# Sixty-Odd Ångströms of Surface

Target, a transglutaminase-like domain-containing protein: MRLSVRHTTNYTFTEPPVHGLQRLRLTPKSTQGQEVLDWTMRFENASQELEYEDQHSNTVTLISVQPDAKHVAVECIGTVETDDKLGVIGKHSGHLPLWCFMGQTRLTRPGPKLRAFLRDIDHSGENKLDFLHRLSDAIRDEVDYTIGSTGVGTTAEEAVERAQGVCQDHAHIFIGAAREVDIPARYVSGYLMMTDRVDQDATHAWAEAYIEELGWVGFDISNGISPDPKYIRVATGRDYRDAAPITGMSLGGQSDGMSVDVAVEQQTTEQ

Starting nanobody: QVQLQESGGGLVQPGGSLRLSCAASGTKIHKRAMGWYRQAPGKERELVASIWALGYIEYAESVEGRFTISRDNVKNTLYLQMNSLKPEDTAMYYCRDDNRNSWGQGTQVTVSS

Numbering runs sequentially along each chain rather than by an antibody scheme, so every residue numbered above 113 belongs to the target. The site combined a charged helix (Asp137, Arg140, Asp141) and nearby Asp144 with a largely uncharged patch (Tyr145, Leu192, Met194, Ser222 to Ile225) bordered by Lys230. The binder's CDR1 and CDR3 loops faced the helix, while CDR2 lay against the patch.

All structures and binding effects here are a model's presumably sensible estimates, not measurements.

## 1. Positions 52, 56 and 58

Leucine in place of Trp52, isoleucine in place of Tyr56 and aspartate in place of Glu58 were predicted to improve binding. Leu52 kept only Asn223 and Ile225 from tryptophan's broad footprint, Ile56 stayed on Met194, and Asp58 preserved the Lys230 salt bridge. The backbone of binder Ile57 gained a hydrogen bond to Thr195, suggesting that smaller side chains let CDR2 settle differently. This candidate became the parent sequence.

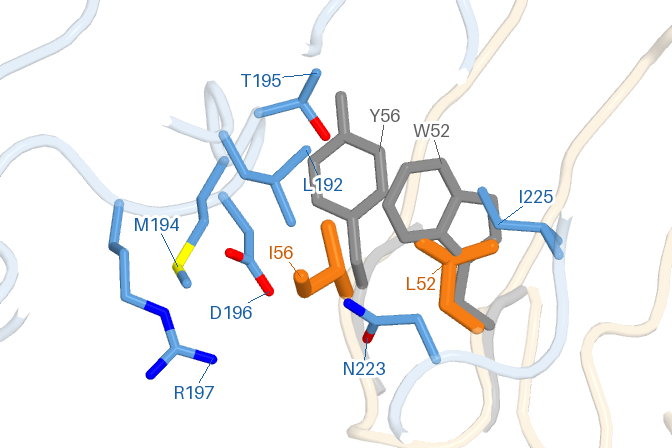
Leu52 and Ile56 near target Met194, Asn223 and Ile225, with old side chains gray, new ones orange and target residues blue. Dashes in these pictures mark polar contacts in a single prediction; a bond that most other predictions lack is treated as absent in the text.

## 2. Positions 28 and 99

With arginine in place of Lys28 and glutamate in place of Asn99, the candidate was expected to be a much weaker binder. Arg28 hydrogen-bonded to the Asp141 backbone. Glu99 gained a salt bridge with Arg140 but put negative charge beside Asp137, formerly a hydrogen-bond partner, and that repulsion may have dominated.

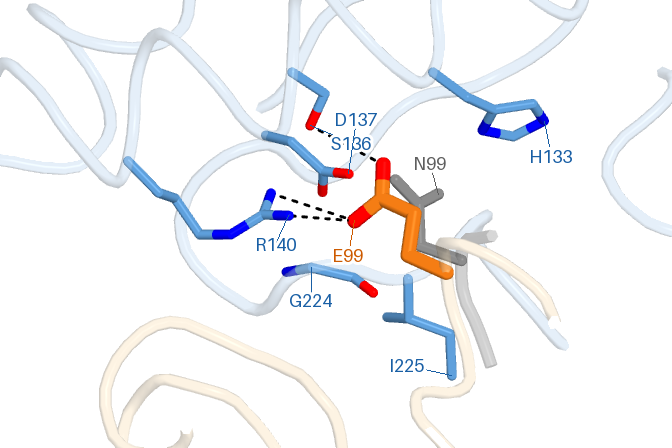
Glu99 near target His133, Asp137 and Arg140.

## 3. Positions 32 and 99

Serine in place of both Arg32 and Asn99 gave a better predicted binder. Position 32 surrendered salt bridges to Asp137 and Asp141 and now only grazed Arg140. Ser99 traded hydrogen bonds with His133 and Asp137 for one to the Gly224 backbone. Small polar groups may fit more easily beside this helix of mixed charge. Both replacements were carried forward.

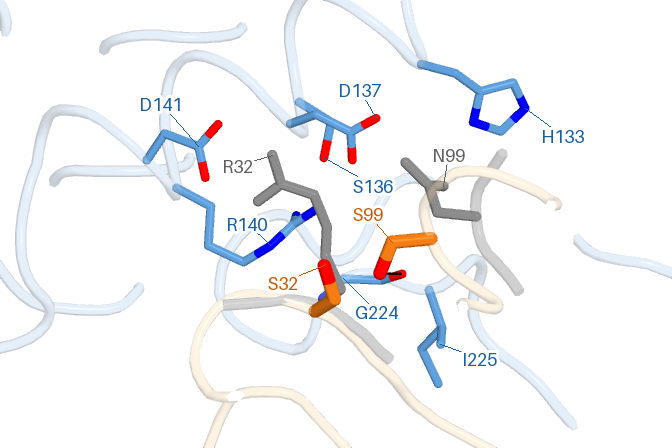
Ser32 and Ser99 near target Asp137, Arg140 and Gly224.

## 4. Positions 52, 53 and 55

Phenylalanine in place of Leu52, threonine in place of Ala53 and arginine in place of Gly55 were predicted to destabilize the complex severely. No reliable binding orientation emerged. In the parent sequence, Ala53 had met Asn223 backbone to backbone, a close approach that added bulk could have disrupted.

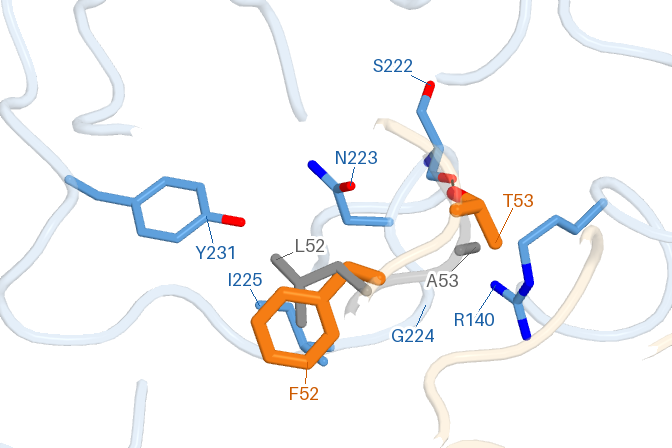
Phe52 and Thr53 near target Asn223 and Ile225.

## 5. Positions 52, 56 and 100

A candidate with tyrosine in place of Leu52, proline in place of Ile56 and tryptophan in place of Arg100 badly underperformed in silico. Tyr52 added a hydrogen bond to Asp228, and Pro56 still touched Met194. Trp100 lay along the helix but forfeited arginine's salt bridge with Asp141. That loss, or proline's constraint on the loop, may have outweighed the new contacts.

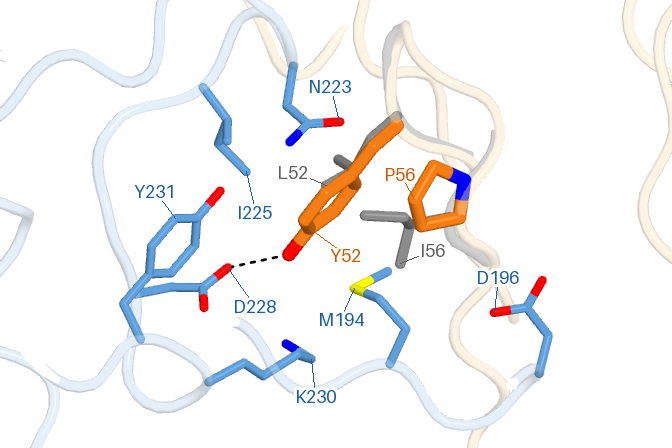
Tyr52 and Pro56 near target Met194, Ile225 and Asp228.

## 6. Positions 32 and 100

Alanine in place of Ser32 and leucine in place of Arg100 were predicted to impair binding. Ala32 made no lasting contact, while Leu100 rested against Arg134 and Asp137. The Asp141 salt bridge was again missing, hinting that this charged surface preferred a cation to a hydrocarbon at position 100.

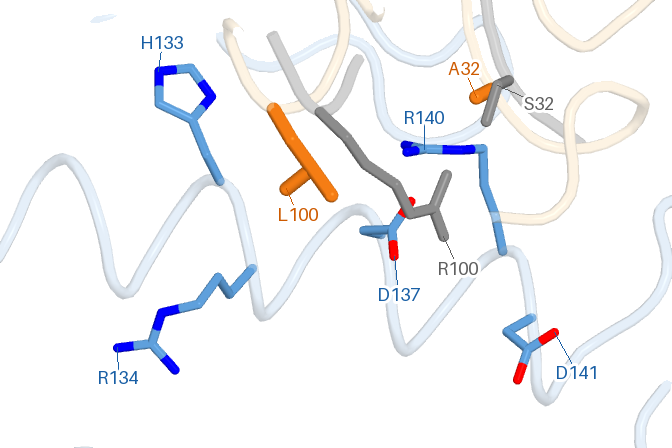
Leu100 and Ala32 near target Arg134, Asp137 and Asp141.

## 7. Positions 29 and 98

With valine in place of Ile29 and isoleucine in place of Asp98, the candidate outperformed the parent sequence in silico and succeeded it. Neither original residue had held a steady contact, and of the new pair only Ile98 brushed the target, at Ile225. The contacts did not explain the gain, though removing a charge near a nonpolar side chain might have helped.

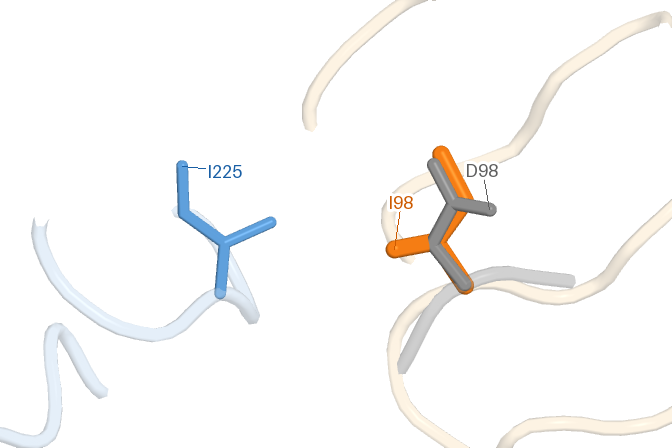
Ile98 beside target Ile225.

## 8. Positions 52 and 54

Threonine in place of Leu52 and isoleucine in place of Leu54 left predicted binding essentially unchanged. Thr52 lost Ile225 but hydrogen-bonded to Asn223, perhaps an even exchange. Ile54 retained leucine's contacts with Tyr145, Ser222 and Asn223. The parent sequence stayed as it was.

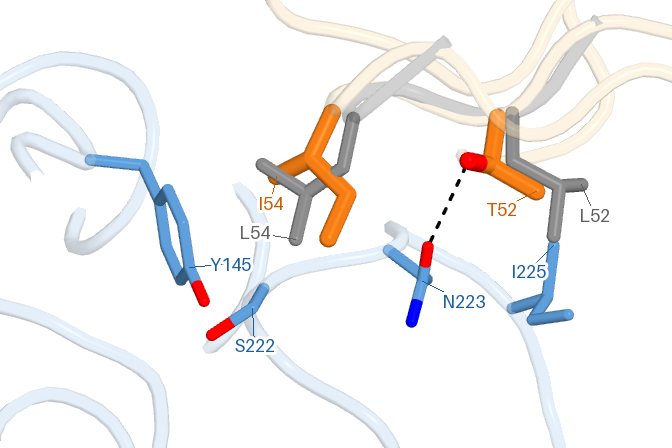
Thr52 and Ile54 near target Tyr145, Asn223 and Ile225.

## 9. Positions 52 and 55

Isoleucine in place of both Leu52 and Gly55 made a far poorer predicted binder, which the model could not place with confidence. Gly55 had only skimmed Asp196 and Arg197. Since branched threonine had been tolerated at 52, suspicion fell on the loss of glycine, which permits backbone turns that other residues resist.

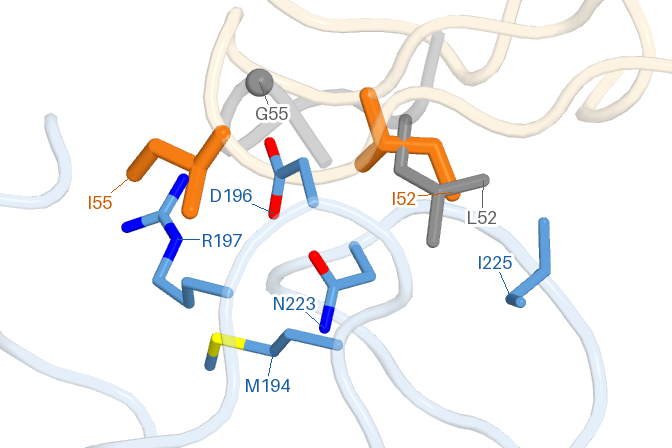
Ile52 and Ile55, laid onto the parent sequence's pose, near target Asp196, Arg197 and Asn223.

## 10. Positions 32 and 56

Isoleucine in place of Ser32 and threonine in place of Ile56 were predicted to impair binding sharply. Both kept their predecessors' partners, Arg140 and Met194 respectively, although binder Lys31 shifted a hydrogen bond from the backbone of Asp141 to that of Arg140. Such small changes hardly explained the drop. Threonine may simply have offered methionine too little nonpolar surface.

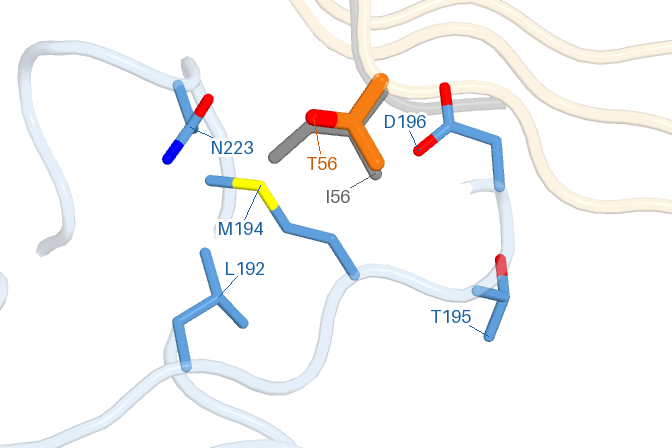
Thr56 near target Leu192 and Met194.

## 11. Positions 31 and 54

The candidate with tryptophan in place of Lys31 and isoleucine in place of Leu54 was expected to be a far weaker binder. Its orientation was uncertain. Lys31 had formed a salt bridge with Asp144 and hydrogen bonds with Arg140 and the Asp141 backbone. Because Ile54 had been tolerated earlier, losing lysine was the likelier cause.

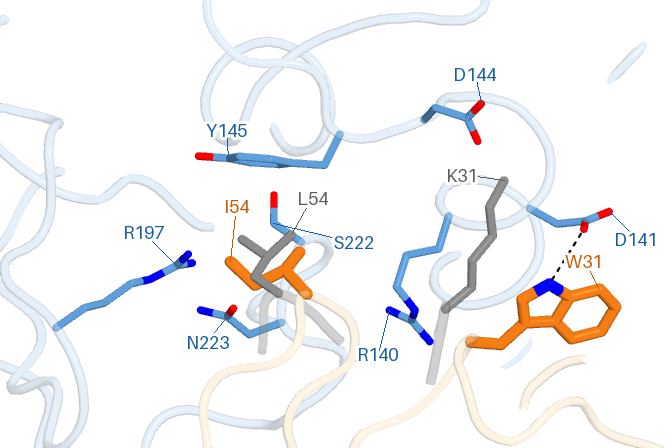
Trp31 and Ile54 near target Asp141, Asp144 and Tyr145.

## 12. Positions 31 and 33

Tyrosine in place of Lys31 and glutamine in place of Ala33 were predicted to destabilize the complex greatly. Again no dependable arrangement was found. An aromatic ring could not supply the charge that had paired with Asp144, and glutamine may have crowded Asn223 to Ile225, which alanine had lightly touched.

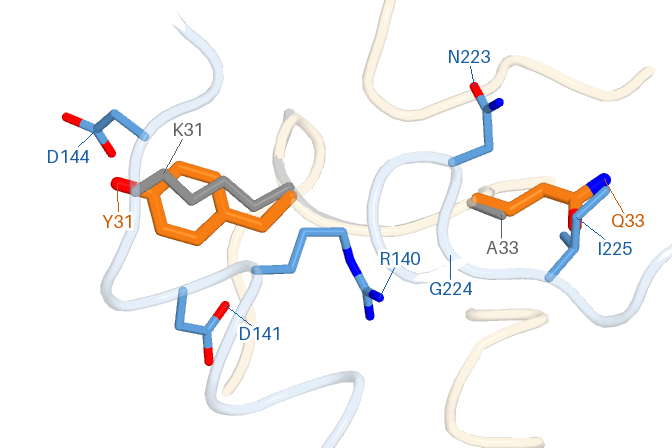
Tyr31 and Gln33, laid onto the parent sequence's pose, near target Asp144 and Gly224.

## 13. Positions 32 and 56

With lysine in place of Ser32 and tyrosine in place of Ile56, the candidate underperformed in silico. Lys32 restored salt bridges with Asp137 and Asp141, and Tyr56 spread across Leu192, Met194 and Asn223. Binder Lys31, however, lost its hydrogen bond to Arg140 and its packing against Asp141, so the additions may have disturbed an existing anchor.

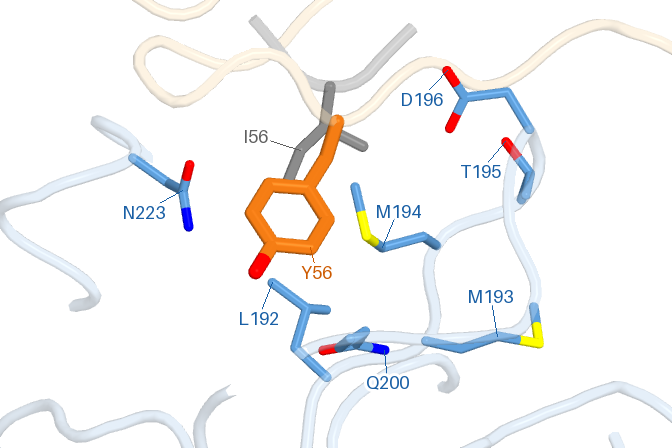
Tyr56 near target Leu192, Met194 and Asn223.

## 14. Positions 54 and 99

Isoleucine in place of Leu54 and lysine in place of Ser99 yielded a much poorer predicted binder, with no convincing placement. Ser99 had been hydrogen-bonded to Arg140 and the Gly224 backbone. A long cation beside Arg140 was the more plausible liability, given the earlier tolerance of Ile54.

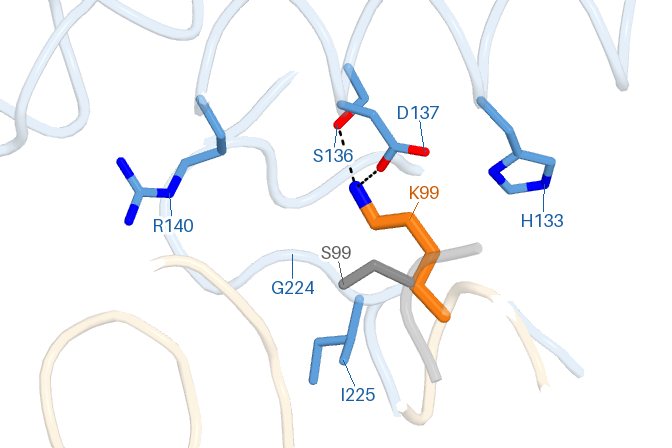
Lys99 near target Asp137, Arg140 and Gly224.

## 15. Positions 57 and 58

Predicted binding held steady with leucine in place of Ile57 and glutamate in place of Asp58. Leu57 kept the backbone hydrogen bond to Thr195 and added contacts with Asp196, while either acid reached Lys230. These conservative replacements were not retained.

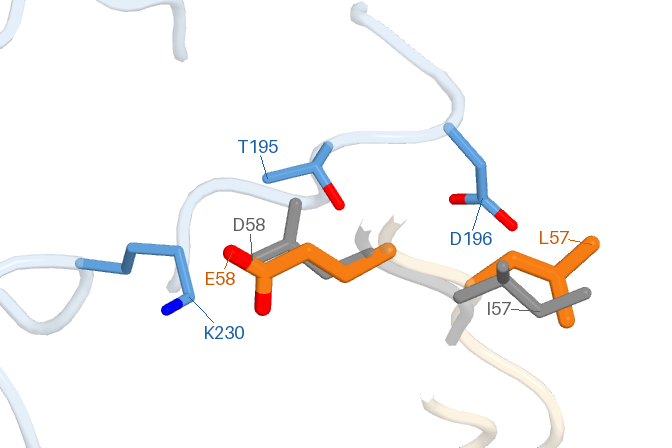
Leu57 and Glu58 near target Thr195, Asp196 and Lys230.

## 16. Positions 55 and 57

Glutamine in place of Gly55 and glycine in place of Ile57 were predicted to impair binding. Gln55 found no steady partner, and Gly57 kept the backbone bond to Thr195. With the contacts so little altered, a change in the loop's preferred shape was a possible cause.

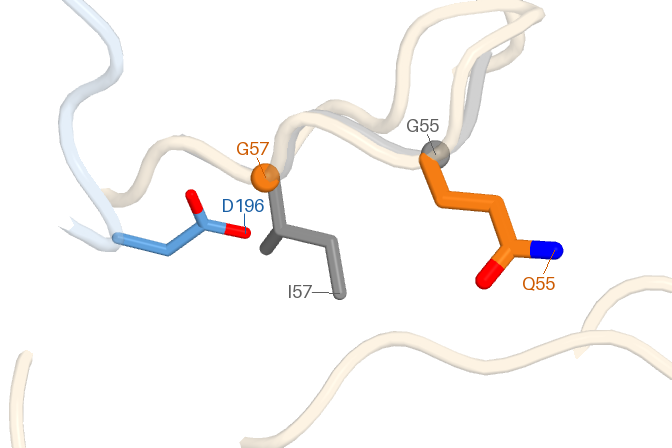
Gln55 and Gly57 near target Asp196.

## What the predictions favor

Candidate 7, which included the replacements from candidates 1 and 3, was the best overall. It had a confidently modelled interface and was expected to be a much stronger binder than the starting nanobody.

Final sequence: QVQLQESGGGLVQPGGSLRLSCAASGTKVHKSAMGWYRQAPGKERELVASILALGIIDYAESVEGRFTISRDNVKNTLYLQMNSLKPEDTAMYYCRDISRNSWGQGTQVTVSS

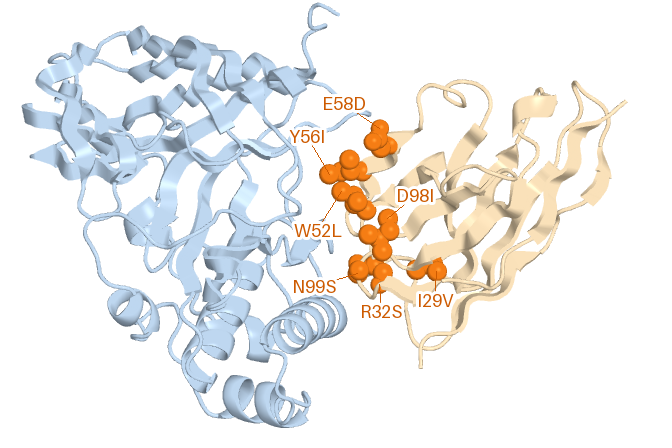
The final complex, target pale blue and binder pale orange, with side chains that differ from the start as orange spheres.

Along the charged part of the target, the predictions favored binder Lys31 opposite Asp144 and Arg100 opposite Asp141, with small, neutral serines at 32 and 99. On the neighboring patch they favored compact side chains: leucine or threonine at 52, alanine at 53 against Asn223, leucine or isoleucine at 54 against Tyr145, and isoleucine at 56 on Met194. Glycine at 55, a backbone hydrogen bond from 57 to Thr195 and an acid at 58 for Lys230 completed CDR2. Val29 and Ile98 helped as a pair, for unclear reasons.

The predictions disfavored candidates with an aromatic at 31, either charge at 99, an uncharged residue at 100 or any replacement of Gly55. Extra salt bridges and broader packing did not reliably improve predicted binding. Because replacements always came in groups, each single-position preference remained an inference.